Side-chain replacements in a minibinder against the ATP synthase epsilon chain

The target was the ATP synthase epsilon chain from Bifidobacteriaceae: MADSDKSVMKVDIAASDRPIWSGEATYVVVPATNGAMGILPDHEPILSLLTEGKLVVTEPSGNKHSFLVRDGFVSFDSNTVTVAVEHSSQEEYGFPEEADGSPKGKA

The starting design was a minibinder of 91 residues: SLNLPPGEEPPEELLEIAFRRLRRRAKEEGIENPKERGKVLKFLIKYYLHKENDPEFFENLYEQMKKSEYGRKILELLEEVMKEYEERLRQ

The predicted pose of the binder on its target:
């Protein structure tokens, strides 16, 4: 792979039983157990636990994707972020990630 | 958006094996923070139990963790734990 993309990370997010999201990012914020943690390209290797919270991926375009995660861990090395999250079935406490004014709400 | 179901707990016998082996390994190595390793190990067990659903993700996670001494040690422990558990299932 070309090294001209050092300011870009590859991101893979999965639950134990299915993939969630994959793409490129310039910045990733994860809900670590001791507080929100930001990950930038060329960061030192990371292996850290995640707690319930908001995971945010900023793409090179500047677009942001938000994910509500329950628990998990993040691994980072060689500009690759791998996020393993808890598999959860709860839907009624809906926390709309794209809270952009979507017309659909949940009771 | 990500809306995950509640986490499934691994079988109690599997967790017993995992924590027993973790405690022994931690004592042998003088590990200061065995609780963090225990949480990572427990989470990896969940992924191992479902690895057939997304084997490429598990393989990539495995390979990435092997790049560090910390990750390698946890993966070795995972392999020992799963081997013992599967042995017990056959008895």

The site on the target lay mostly on strands, which included D12 to A15, R18 and P19, L47 to L49, G72 and F73, S75 to D77, T80, and T82 to V85. Loops supplied the polar residues S16, D17, D71, S78 and E86. All structures and binding changes were computed, and none was checked by measurement.

Each mutant was built on and compared with the best design so far, called the template. Replacements always refer to the binder.

Mutant 1. P6→R changed a loop proline whose contacts were unknown, because the starting design could not be placed reliably on the target. Predicted binding stayed about the same. The mutant's placement was also uncertain, so nothing could be said about partners for the arginine, and the template kept its proline.

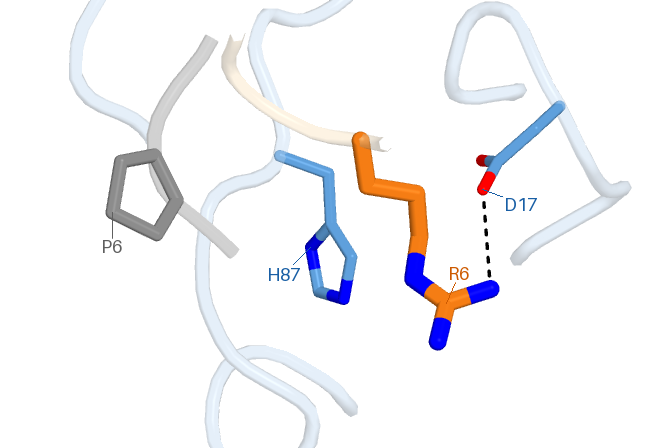
P6→R near target D17 and H87, with the old binder overlaid on the new pose, the old side chain gray, the new one orange and target residues blue. These views use one predicted model apiece and draw its polar contacts as dashes; a bond that most other predictions lack is treated as absent in the text.

Mutant 2. Q64→F put an aromatic ring in place of a helix 3 glutamine, whose partners were likewise unresolved. The replacement was expected to hurt binding and was dropped. With no dependable arrangement for either complex, the loss could not be traced to any contact.

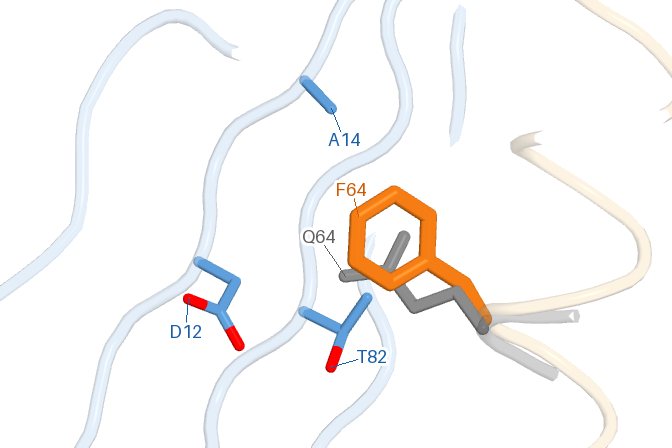
Q64→F beside target D12, A14 and T82, with the old binder superimposed on the new pose.

Mutant 3. L4→H exchanged a loop leucine, again without assignable contacts, for a more polar histidine. This mutant was predicted to bind more weakly. Its position on the target remained uncertain and offered no explanation, and the starting design continued as the template.

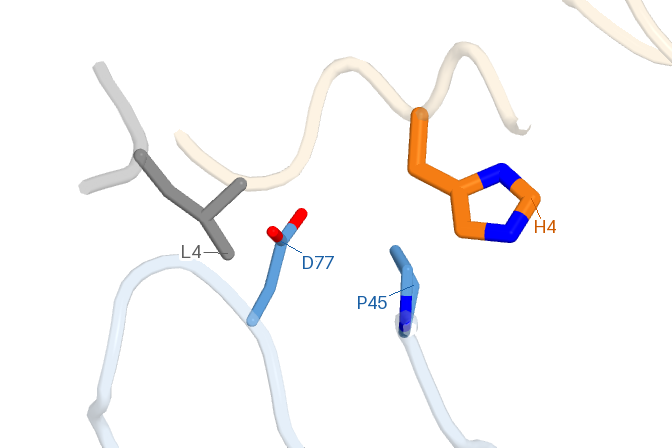
L4→H with target P45 and D77, the old binder overlaid on the new pose.

Mutant 4. V40→I added one carbon to a helix 2 valine whose neighbors on the target were undetermined. The modelled interaction got far stronger, and this mutant became the template. The binder now had a well-defined position, with I40 resting against target L47, L49 and F73. The longer side chain probably filled this hydrophobic patch more completely than valine could, helping to seat the helix.

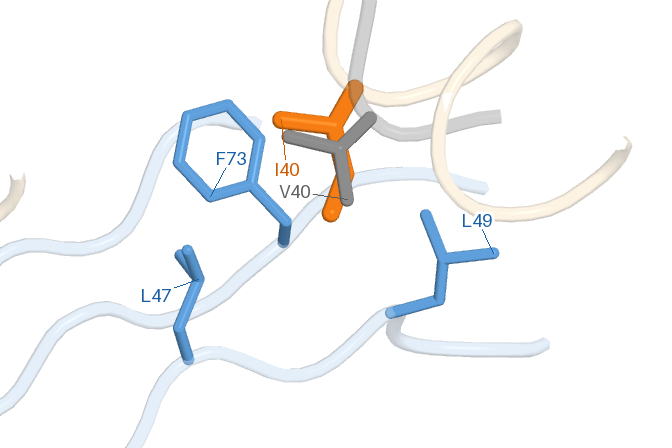
V40→I with target L47, L49 and F73.

Mutant 5. N53→Y replaced a helix 2 asparagine that had no consistent contact with the target. It was predicted to improve binding greatly and was carried forward along with I40. The tyrosine lay against target D17. Its large ring plausibly bridged a gap that asparagine could not span, adding contact surface at this target loop.

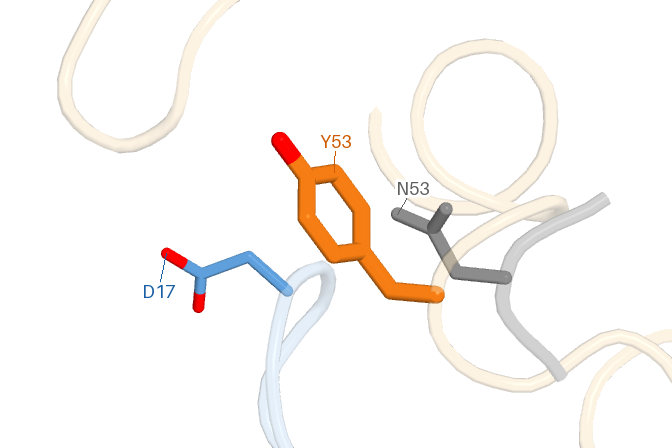
N53→Y beside target D17.

Mutant 6. D54→N removed the charge from a loop aspartate that only grazed target P19. The mutant was predicted to bind more tightly, so N54 joined I40 and Y53 in the template. The asparagine made only faint contact with target A14, R18 and P19, while binder F43 lost its contact with target E86. These changes did not clearly explain the gain. One possibility is that a neutral amide was easier to accommodate near a surface carrying the acidic target residues D12 and D17.

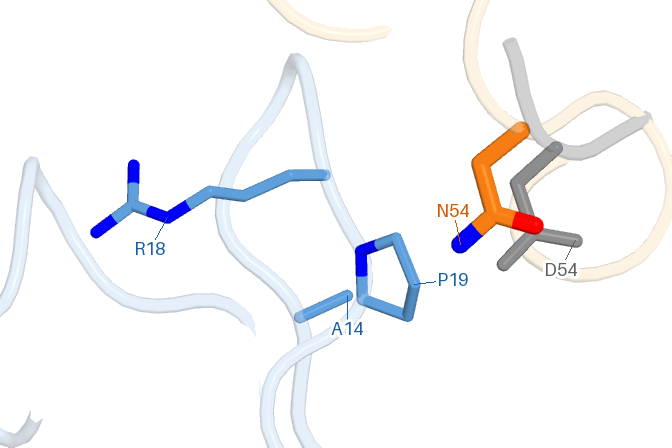
D54→N with target A14, R18 and P19.

Mutant 7. Y47→F took the hydroxyl off a helix 2 tyrosine that hydrogen-bonded to the target backbone at A14, S16 and V85 and packed against target A14, A15, S16 and A84. The modelled interaction was essentially unchanged, and the template kept Y47. Phenylalanine preserved the packing without the hydrogen bonds, and binder F43 regained contact with target E86. The bonds may have offered little net benefit, since a hydroxyl must give up bonds to water when it enters an interface.

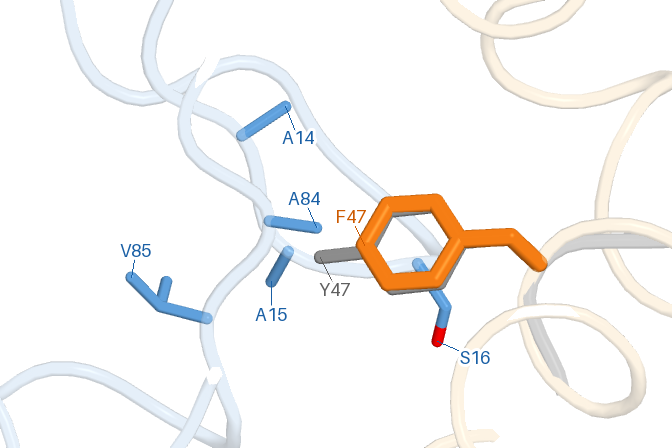
Y47→F among target A14, A15, S16, A84 and V85.

Mutant 8. Y47→G removed the whole side chain of the same tyrosine, both the ring that lay on the target and the hydroxyl that bonded to its backbone. This was predicted to impair binding and was not kept. Glycine only brushed target S16. Binder F43 shifted from target D71 and G72 to A15 and S16, binder I40 lost target L49, and binder E36 gained a hydrogen bond to the backbone of that leucine. Taken with the phenylalanine result, this suggested that the ring was the useful part of Y47, although glycine may also have loosened the helix.

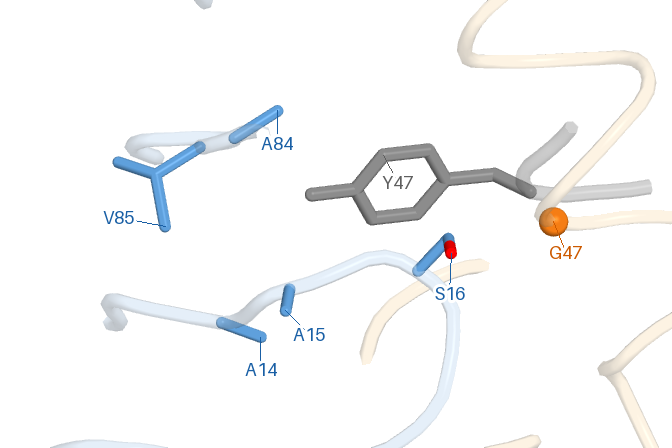
Y47→G among target A14, A15, S16, A84 and V85.

Mutant 9. K67→R kept the positive charge of a helix 3 lysine that leaned on target D77 and hydrogen-bonded to target S78. Predicted binding hardly moved, leaving the template as it was. Arginine retained those contacts and added a salt bridge to D77. Such ion pairs often contribute little where water competes for both charges, which may have been the case here.

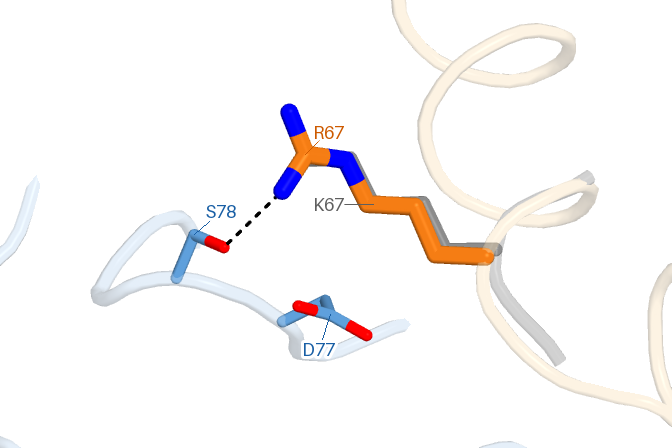
K67→R next to target D77 and S78.

Mutant 10. Q64→R revisited the helix 3 glutamine, whose partners were now resolved. It hydrogen-bonded to target S75 and T82 and to the backbone of target D77 and T80, while lying against S75, F76 and D77. The modelled interaction got far weaker, so Q64 stayed. Arginine touched target D77 and T80 but made none of the hydrogen bonds, and binder F43 picked up target E86. The glutamine amide both donates and accepts hydrogen bonds, and it probably fitted this polar spot in a way that the longer, donor-only arginine could not. The phenylalanine tried earlier also lacked that ability.

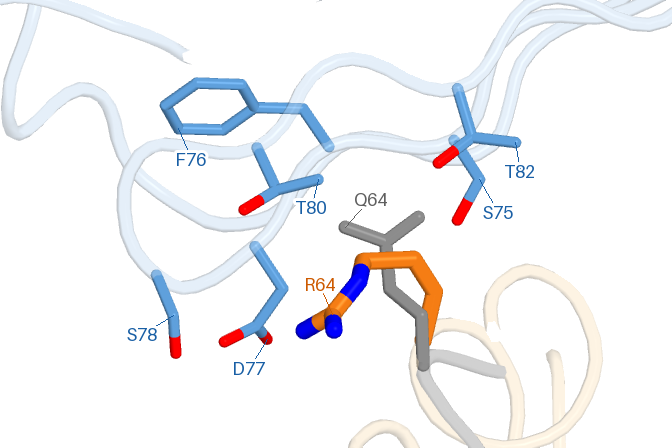
Q64→R with target S75, F76, D77, S78, T80 and T82.

Mutant 11. K67→Q put a neutral amide in place of the lysine that contacted target D77 and S78. The replacement was expected neither to help nor to hurt, and it was not adopted. Glutamine still rested on D77 but lacked the hydrogen bond to S78, and binder F43 again reached target E86. Since lysine, arginine and glutamine fared alike, neither the charge nor that bond appeared important.

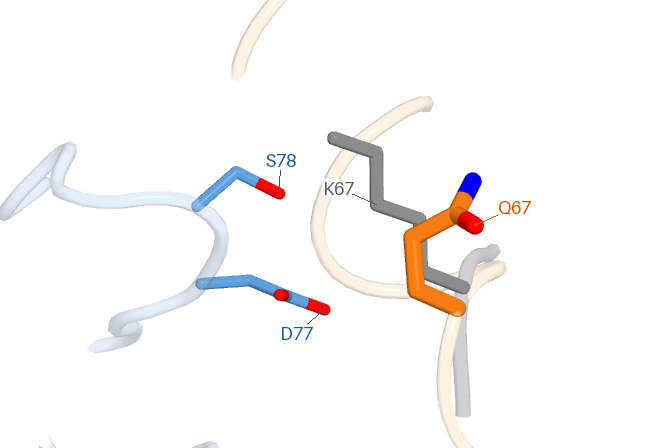
K67→Q next to target D77 and S78.

Mutant 12. L61→E introduced an acid at a helix 3 leucine that sat against target F73 and T82. The mutant was predicted to bind far more weakly and was set aside. Glutamate still touched F73 and formed hydrogen bonds to target S75 and T82, but binder Q64 lost its bonds to T82 and the backbone of target D77. The likely costs were burying a charge beside an aromatic ring and competing with Q64 for its partners. New hydrogen bonds have to be weighed against those they displace.

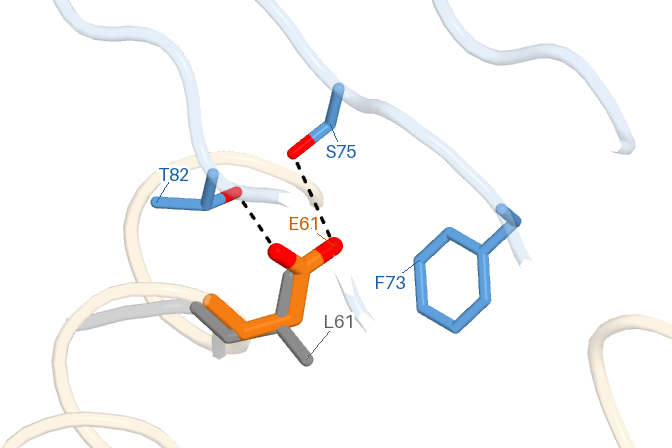
L61→E with target F73, S75 and T82.

Mutant 13. F57→H placed a smaller, more polar ring at a helix 3 phenylalanine that covered target D12, A14 and T82. It was expected to hurt binding severely, and F57 was retained. Histidine held on only to A14, and binder Y47 lost its own packing against that alanine. New contacts from binder F43 to target E86 and from binder Q64 to target T80 did not compensate. The larger nonpolar ring probably fitted this strand surface better and helped to position Y47.

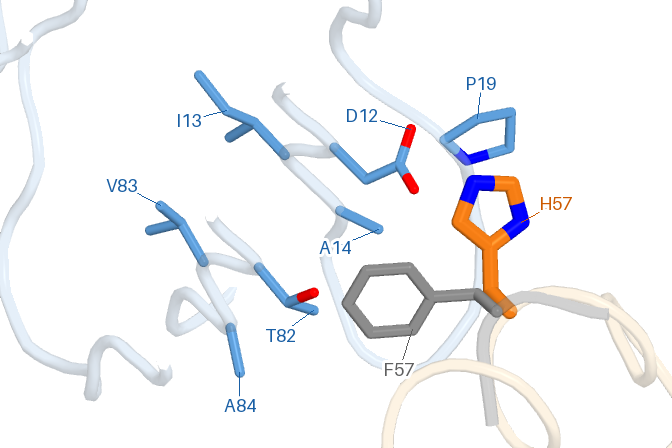
F57→H with target residues including D12, A14, P19 and T82.

Mutant 14. F57→S exchanged the same phenylalanine, lying over target D12, A14 and T82, for a small polar residue. The modelled interaction became much weaker, and the template was unchanged. Serine scarcely reached target A14, A15 and P19. Binder Y47 lost its packing on A14 and its bond to the target S16 backbone, and binder L44 lost target F73. Binder N54 gained contact with target D17 and R18, as did binder F43 with target E86. Like histidine, serine seemed unable to cover the surface or support the neighboring side chains.

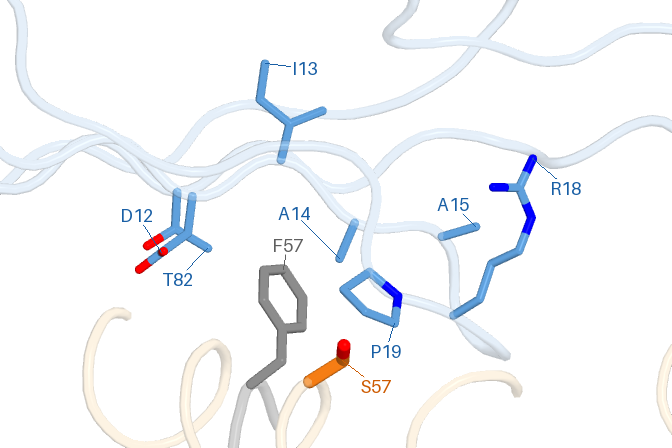
F57→S with target residues including D12, A14, A15, P19 and T82.

Mutant 15. P6→L replaced the loop proline, which in this template rested against target D17. No appreciable change in binding was predicted, so proline remained. Leucine made the same contact. Together with the neutral result for arginine in the starting design, this pointed to a position with little preference among the side chains tried.

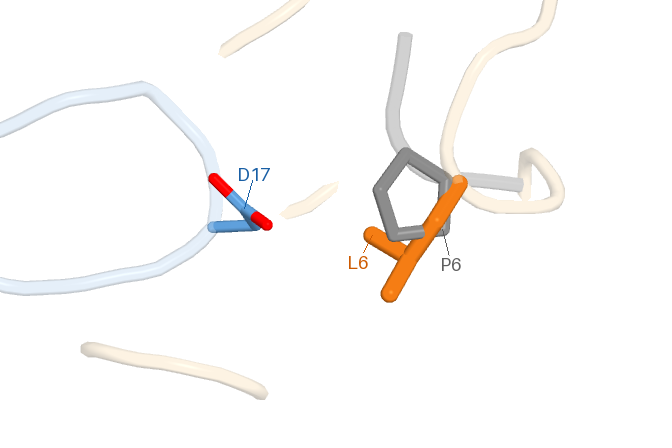
P6→L beside target D17.

Mutant 16. I40→T put a shorter, hydroxyl-bearing side chain where the helix 2 isoleucine met target L47, L49 and F73. This was predicted to impair binding greatly, and I40 was kept. Threonine made only marginal contact with L49, while binder F43 gained target E86. Threonine is about the size of valine, and both fared far worse than isoleucine, so reach probably mattered here, with polarity a possible further penalty.

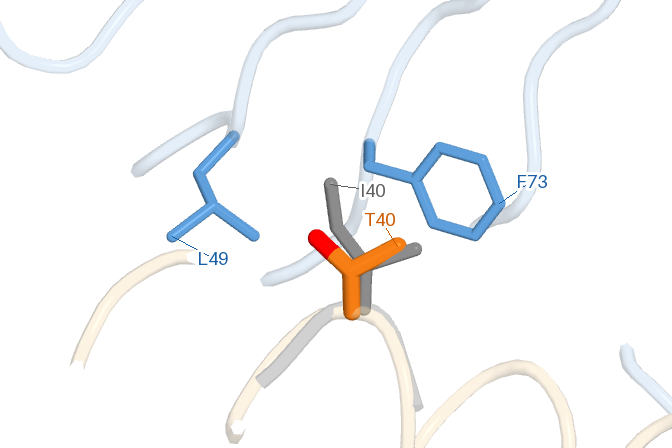
I40→T near target L49 and F73, with the old binder superimposed on the new pose.

The best design overall was mutant 6, which carried V40→I/N53→Y/D54→N. It was predicted to bind far more tightly than the starting design, and its interface was modelled with confidence.

Its sequence was: SLNLPPGEEPPEELLEIAFRRLRRRAKEEGIENPKERGKILKFLIKYYLHKEYNPEFFENLYEQMKKSEYGRKILELLEEVMKEYEERLRQ

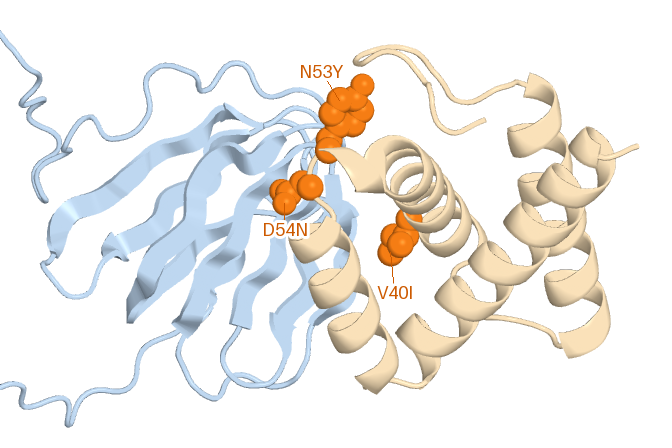
The whole final complex, with the target pale blue, the binder pale orange and the side chains that differ from the start as orange spheres.

Against this target, the predictions favored a binder that laid helices 2 and 3 on the strands with well-fitted nonpolar side chains. These were isoleucine at binder position 40 for the target's L47, L49 and F73 patch, leucine at 61 for target F73 and T82, and phenylalanine at 57 over target D12, A14 and T82. Binder position 47 called for an aromatic ring against target A14 to S16, with tyrosine and phenylalanine serving about equally. The main polar preference was glutamine at 64, bonded to target S75, T82 and the nearby backbone. Tyrosine at 53, against target D17, and asparagine rather than aspartate at 54 were also favored.

Binder positions 6 and 67 tolerated the replacements tried, and even an added salt bridge at 67 brought no computed gain. The predictions argued against smaller or more polar side chains at 40 and 57, removal of the ring at 47, a negative charge at 61, and bulkier substitutes for the amide at 64.